# A helical minibinder against a moss cyclin-like protein

The starting design is a 72-residue minibinder that lays two helices against a mostly helical surface of a cyclin-like domain-containing protein from Physcomitrium patens. All structures here are predicted, and every outcome rests on a computed assessment of the interface rather than a measurement.

Target: MVVPQRPNPQAGGETCAETCINVFFQKVLKLAAVRIRNLCERLQQSQQVVERVNRALHHALNHETGLFFNRHIDQIILCCVYGICKVSKVNVTFRDIIYHYRKQPQCKPYVFRNVLLDGSVVWRSGKAGQETGDIIRFYNEVFVPSTKSFLLQVGSSAGVAVPSSVGVPYERNQGEGDPLSW

Starting binder: MSKEEKELLLEIDKTIKQFLKVIKKVEEKHKKGDDDEDITDEQIQKKLFKLFTIIMIIRKEIEEVKEELKKQ

Co-folded model of the target and the binder:
């Protein structure tokens, strides 16, 4: 079948738009993998942690894509790094993560200072729903609720006994107190 | 930004351009009433709108890379 043409008239596969979306996501995943590797190397994390962080980002991009809307991909990467380290019983804090992230020449402070929070929890006083908060607030209020079950799955497959509370919201403590006052 | 990151961002730029061409073709078909039901599916349209903001943010990084290359 040579003429007229296509794109693809048969019904059994992806549309041309779906193919473009999938190619785009694959390229975004490659970019994320480079950034995750570089950050995790600075954090002196094992290849197992790197692989699990990549799995978490892959899952978020495919199944929790709304996390990425109006947000910098690095905001999601930082949360994946923290979440995976937490469920893997690795002692890494957001302060550690931000410290090493800031050393990258492309660092933009708003990535960890001004993360869009979902405006659905903003009260009805006429505010326009563009609430922002620091990366820790975003992790606890938005990222964990969307990703907790997956993060726990990744943690339990590591052969580490993970209490069910390990993947729960991070509460700010005084020892990490103000890495985000930057 | 590493050289590897810059190269990937430029590859993503090519992918975004292809994506925009596809969306333009989809809009032209929809305007003529020649609907592919998958293309007019509300769920697919929501996925496309969801991706638009990701594209806009990554394009900012791509423009920074392009400006850096001009200075070299």
């Amino acid at each position: 079948m040579v003429v007229p043409q296509r794109p693809n008239p048969q019904a059994g596969g992806e549309t041309c738009a779906e193919t473009c979306i999938n190619v785009f996501f694959q390229k975004v995943l490659k970019l994320a993998a480079v950034r995750i590797r570089n950050l995790c190397e600075r954090l002196q994390q094992s290849q197992q942690v790197v692989e699990r962080v990549n799995r978490a980002l892959h899952h978020a991009l495919n199944h929790e894509t709304g996390l990425f809307f109006n947000r910098h991909i690095d905001q999601i990467i930082l949360c994946c790094v923290y979440g995976i380290c937490k469920v893997s019983k690795v002692n890494v804090t957001f302060r550690d993560i931000i410290y090493h992230y800031r050393k990258q020449p492309q660092c933009k402070p708003y990535v960890f200072r001004n993360v869009l929070l979902d405006g659905s929890v903003v009260w009805r006083s006429g505010k326009a729903g563009q609430e922002t908060g620091d990366i820790i607030r975003f992790y606890n209020e938005v990222f964990v609720p969307s990703t907790k079950s997956f993060l726990l799955q990744v943690g339990s497959s590591a052969g580490v006994a993970v209490p069910s509370s390990v993947g729960v919201p991070y509460e700010r403590n005084q020892g990490e107190g103000d890495p985000l006052s930057w | 930004m590493s050289k590897e990151e810059k190269e990937l961002l430029l590859e993503i730029d090519k992918t975004i351009k292809q994506f925009l061409k596809v969306i333009k073709k989809v809009e032209e078909k929809h305007k003529k009433g020649d609907d592919d039901e998958d293309i007019t599916d509300e769920q697919i349209q929501k996925k496309l709108f969801k991706l638009f903001t990701i594209i806009m943010i990554i394009r900012k990084e791509i423009e920074e890379v392009k400006e850096e290359l001009k200075k070299q």

On binder helix 1, Leu8, Leu9, Ile12 and Ile16 cover a hydrophobic strip around target Phe24 and Leu31. Helix 2 meets the same phenylalanine and extends toward target Phe69 and His72. Salt bridges line the edges.

Each trial mutates the template, meaning the best design so far. Residues belong to the binder unless marked as the target's.

## The hydrophobic core and its charged rim

Q: Is the set Glu4→Gln, Glu11→Arg and Ile12→Asp an upgrade?

A: No, it is a large predicted downgrade, with no reliable placement of the binder. In the template, Glu4 and Glu11 pair with target Arg37 and Lys27, while Ile12 lies against target Phe24, Lys27 and Leu31. Losing the salt bridges and burying a carboxylate could both contribute.

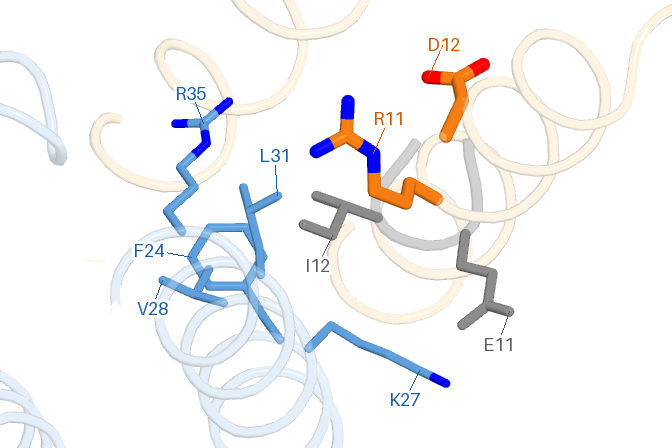
Ile12→Asp and Glu11→Arg are overlaid near target Phe24, Lys27 and Leu31, with old side chains gray, new ones orange and target residues blue. Only one of the repeated predictions is pictured each time, with dashes for its possible hydrogen bonds; only those that persist from model to model count as bonds in the text.

Q: Is this binder improved by Asp34→Glu, Asp35→Glu and Ile54→Val?

A: It appears so in the model, and all three enter the template. Neither loop position holds a lasting contact. Position 54 keeps target Phe24 and trades target Phe68 and Phe69 for Phe25 and Val28. The smaller valine may let helix 2 settle differently, although its effect is not isolated.

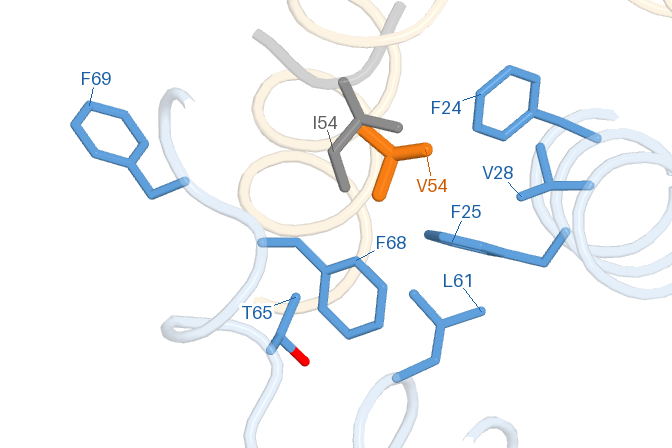
Ile54→Val is shown among target Phe24, Phe25, Val28, Phe68 and Phe69.

Q: Should the combination Glu5→Trp, Leu51→Phe and Val54→Lys be avoided?

A: Yes, predicted binding drops sharply and the binder changes position. Trp5 meets target Glu14 instead of Leu31 and Arg35, Phe51 retains only target Phe24, and Lys54 finds no stable partner. A charge probably fits valine's oily site poorly, but the added bulk may also matter.

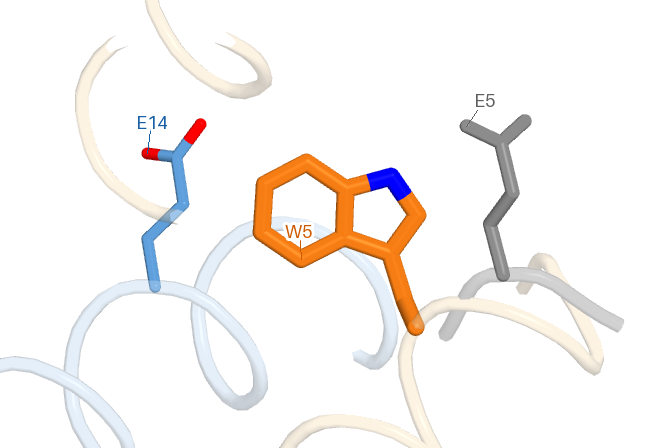
Glu5→Trp is overlaid beside target Glu14.

Q: Glu64→Trp: keep or toss, binding-wise?

A: Toss; modelled binding is much worse, and no dependable pose emerges. Glu64 forms a salt bridge with target Lys108, which a large neutral ring cannot replace.

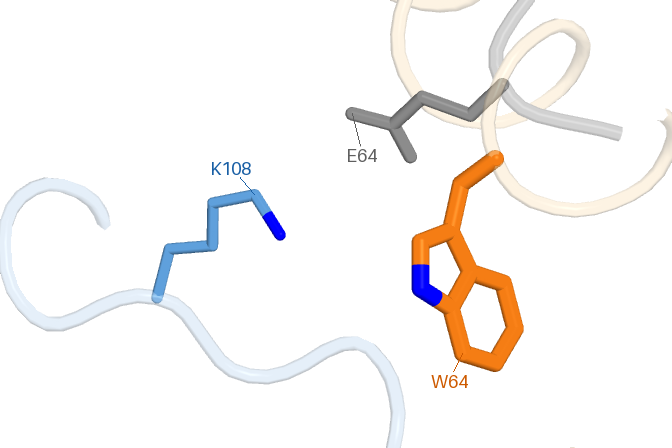
Glu64→Trp is shown with target Lys108.

## Around target Leu31 and Arg35

Q: Do Leu8→Arg, Glu11→Ala and Lys47→Ser undermine what the template does well?

A: Yes, they are predicted to undermine it badly. The binder shifts and all three positions disengage. Leu8 had covered target Lys30 and Leu31, while Glu11 and Lys47 had paired with target Lys27 and Glu18. Lost packing and lost charge pairing are both plausible causes.

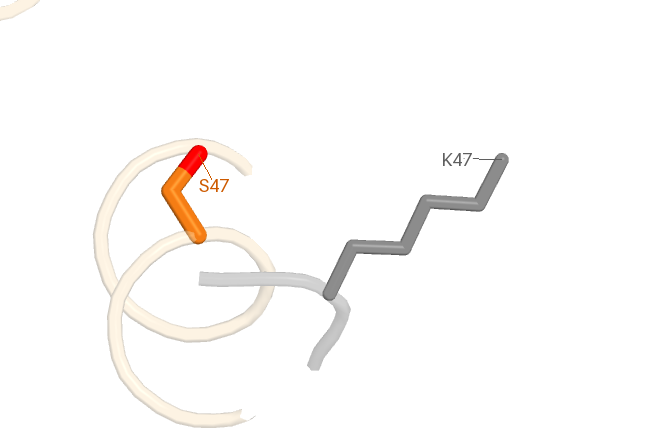
Lys47→Ser is overlaid, with no target residue near enough to draw.

Q: Is Leu9→Phe an upgrade?

A: No, the computed result is a steep downgrade, leaving the binder's position uncertain. Leu9 rests on target Leu31. Phenylalanine is also hydrophobic, so its size or rigid shape is the likely problem.

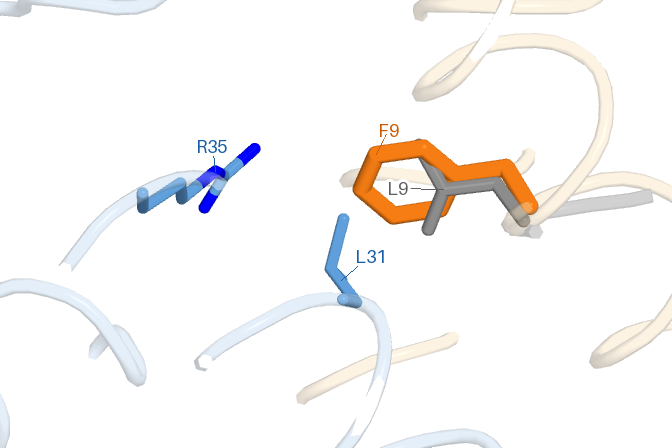
Leu9→Phe is shown beside target Leu31 and Arg35.

Q: Is this binder improved by Leu8→Tyr, Leu9→Met and Glu64→Pro?

A: It appears not; predicted binding worsens greatly. Tyr8 and Met9 preserve the leucines' contacts, and Tyr8 adds target Val34. Pro64 loses the bridge to target Lys108 and may distort helix 2, making it a reasonable but unproven suspect.

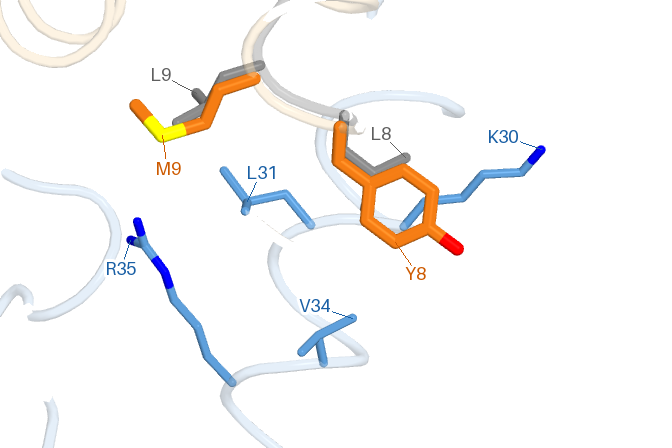
Leu8→Tyr and Leu9→Met are shown near target Lys30, Leu31 and Val34.

Q: Should the combination Glu5→Gln, Phe49→Ile and Lys60→Glu be avoided?

A: No, it boosts modelled binding and becomes the template. Gln5 replaces a salt bridge to target Arg35 with hydrogen bonds to both target Arg35 and Gln106, as an amide can both accept and donate. Position 60, previously unengaged, hydrogen-bonds to target Tyr110, while position 49 stays out of contact. Either new polar link could help.

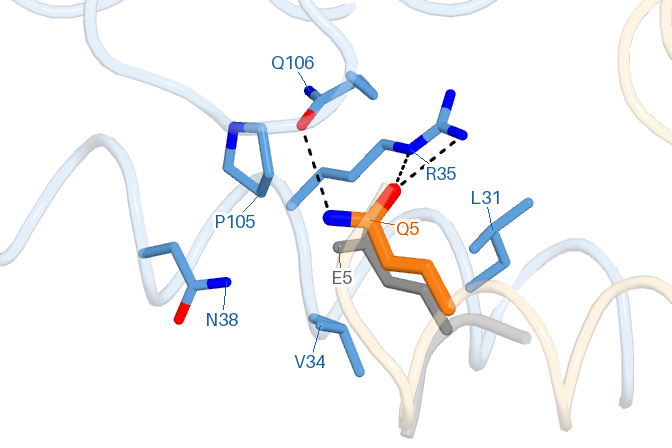
Glu5→Gln is shown among target Leu31, Arg35 and Gln106.

Q: Glu61→Asp: keep or toss, binding-wise?

A: Either. Predicted binding is about the same, and Glu61 stays. The shorter acid still pairs with target Arg35 and adds links to target Lys108 and His72, without evident benefit.

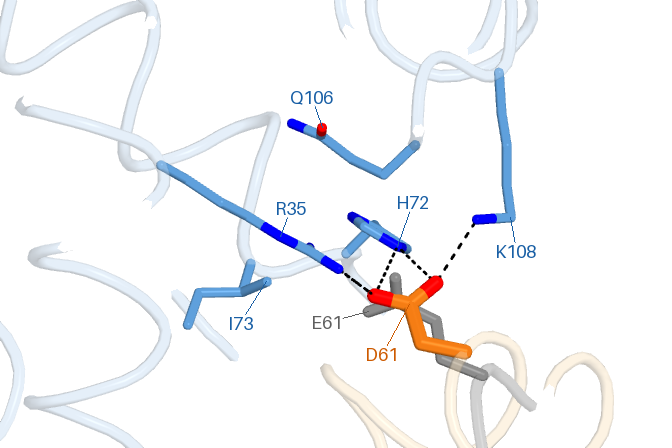
Glu61→Asp is shown with target Arg35, His72 and Lys108.

Q: Does Leu8→Met undermine the template's strengths?

A: No, it keeps pace in the prediction, though Leu8 is retained. Methionine covers target Lys30 and Leu31 as leucine does, and also reaches target Val34. A flexible hydrophobic chain seems an adequate substitute.

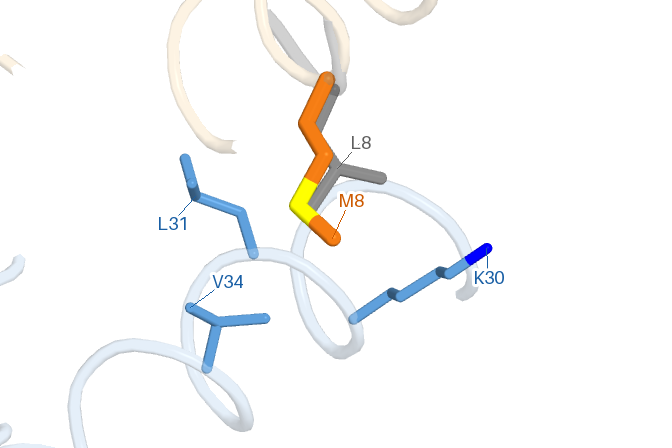
Leu8→Met is shown against target Lys30, Leu31 and Val34.

## The flanks and the connecting loop

Q: Is Lys50→Phe an upgrade?

A: No, it is a predicted downgrade. Lys50 lies along target Phe25 and Thr65 and hydrogen-bonds to the backbone of target Asn62. The ring contacts target Phe25, Leu61 and Phe68 but cannot make that bond, which may explain the loss.

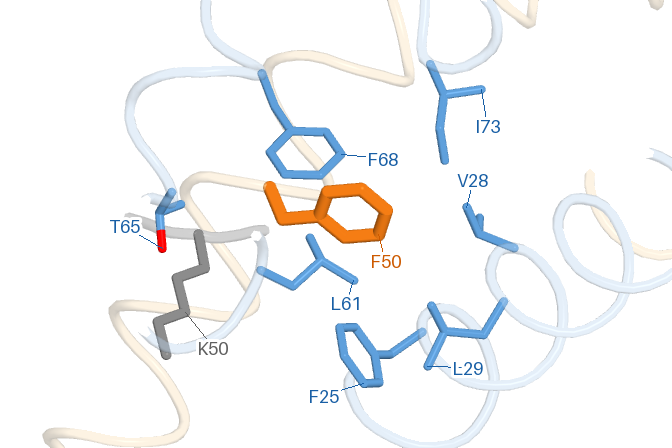
Lys50→Phe is shown near target Phe25, Leu61, Thr65 and Phe68.

Q: Is this binder improved by Gln5→Leu, Leu9→Gly and Glu60→Ala?

A: It appears not; computed binding is far worse. The binder relocates, with Leu5 and Gly9 only grazing target Glu14 and Ala17, and Ala60 meeting target Trp123. The hydrogen bonds from positions 5 and 60 disappear, and glycine removes a packing side chain and may loosen helix 1.

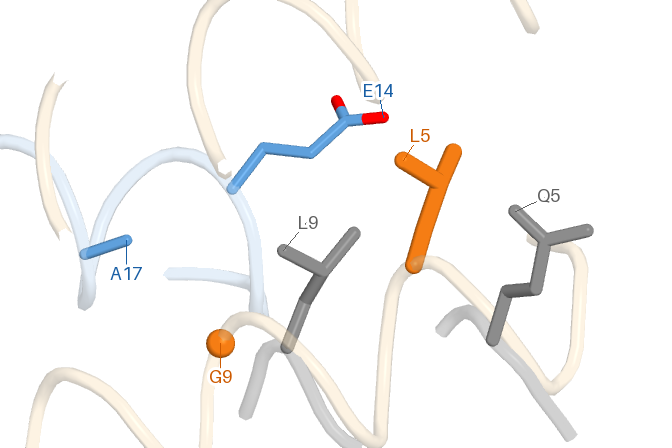
Gln5→Leu and Leu9→Gly are overlaid near target Glu14 and Ala17.

Q: Should Glu37→Lys be avoided?

A: Not necessarily; it is neutral in the model, and the template keeps Glu37. Neither version of this loop residue engages the target consistently in this comparison, which may be why the charge reversal is tolerated.

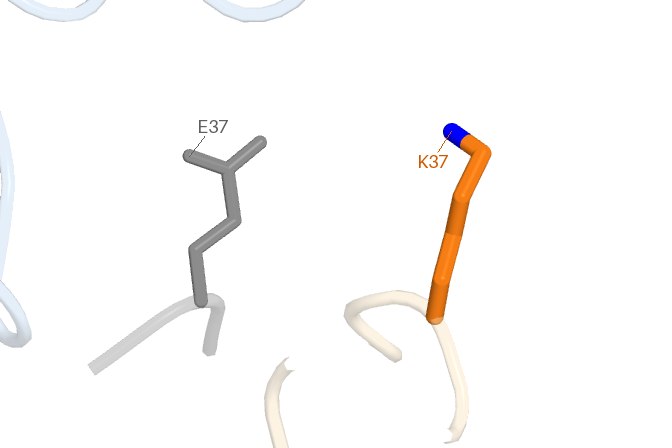
Glu37→Lys is overlaid, with no target residue within drawing range.

## Both helices along the central strip

Q: Leu51→Ala: keep or toss, binding-wise?

A: Keep; predicted binding improves, and Ala51 joins the template. Leucine touches target Phe24, whereas alanine touches target Ile21, and nearby Val54 gains target Leu61. Less bulk may let helix 2 seat more comfortably.

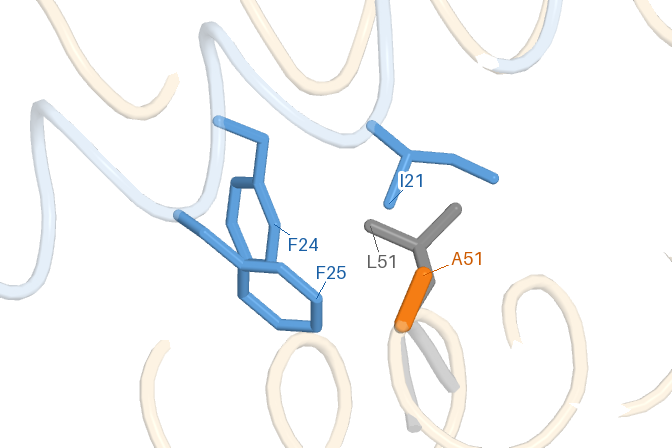
Leu51→Ala is shown beside target Ile21, Phe24 and Phe25.

Q: Do Ile12→Ala, Lys47→Met and Thr53→Ile undermine what the template does well?

A: Yes, severely, according to the prediction, and the binder sits differently. Ala12 gives up target Phe24, Lys27, Val28 and Leu31, Met47 loses the bridge to target Glu18, and Ile53 keeps target Phe69 but not Thr65. Hollowing out the core probably contributes.

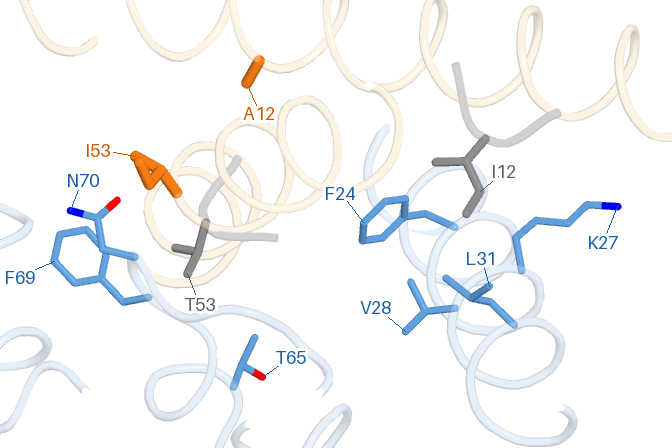
Thr53→Ile and Ile12→Ala are shown with target Phe24, Leu31, Thr65 and Phe69.

Q: Is Ile57→Ala an upgrade?

A: Yes, a predicted upgrade, and it is carried forward. Isoleucine presses on target Phe68 and Arg71, while alanine merely brushes that region. Neighbouring Ile58 now reaches target Leu31, suggesting that the larger side chain hindered the fit.

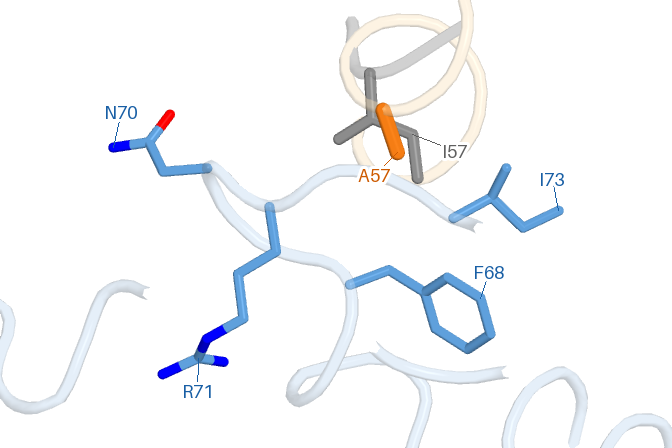
Ile57→Ala is shown near target Phe68, Asn70, Arg71 and Ile73.

Q: Is this binder improved by Gln5→Lys?

A: It appears not; modelled binding worsens, so Gln5 stays. Lysine loses glutamine's contact with target Leu31 and its hydrogen bonds to target Arg35 and Gln106. Repulsion from that arginine is a plausible cause.

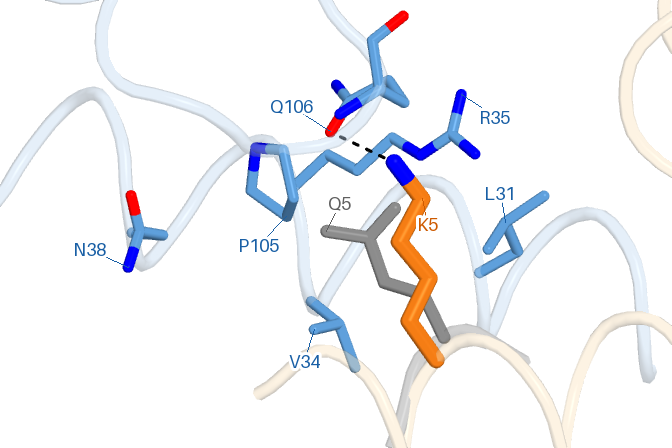
Gln5→Lys is shown among target Leu31, Arg35 and Gln106.

## What the target surface wants

The best design is the template produced by Ile57→Ala, with predicted binding far better than the start. It also carries Gln5, Glu34, Glu35, Ile49, Ala51, Val54 and Glu60.

Final binder: MSKEQKELLLEIDKTIKQFLKVIKKVEEKHKKGEEDEDITDEQIQKKLIKAFTVIMAIREEIEEVKEELKKQ

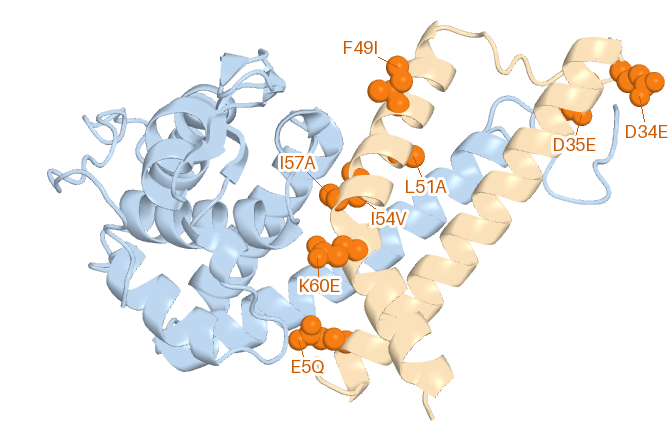
The final complex shows the target in pale blue, the binder in pale orange and side chains changed from the start as orange spheres.

The predictions favor aliphatic side chains over target Phe24, Val28 and Leu31: leucine or methionine at binder position 8, plus Leu9, Ile12 and Val54. On helix 2 they favor restraint in size, with alanine at positions 51 and 57 each helping on its own.

Around this core, they favor Gln5 for target Arg35 and Gln106, Lys50 for the backbone of target Asn62, either acid at position 61 for target Arg35, and Glu64 for target Lys108. Glu11, Lys47 and Glu60 also have polar partners, although they are tested only in combinations.

They disfavor aromatic replacements at positions 9, 50 and 64, lysine at position 5, and combinations that put charge into the core, shrink Ile12, or place glycine or proline in the helices.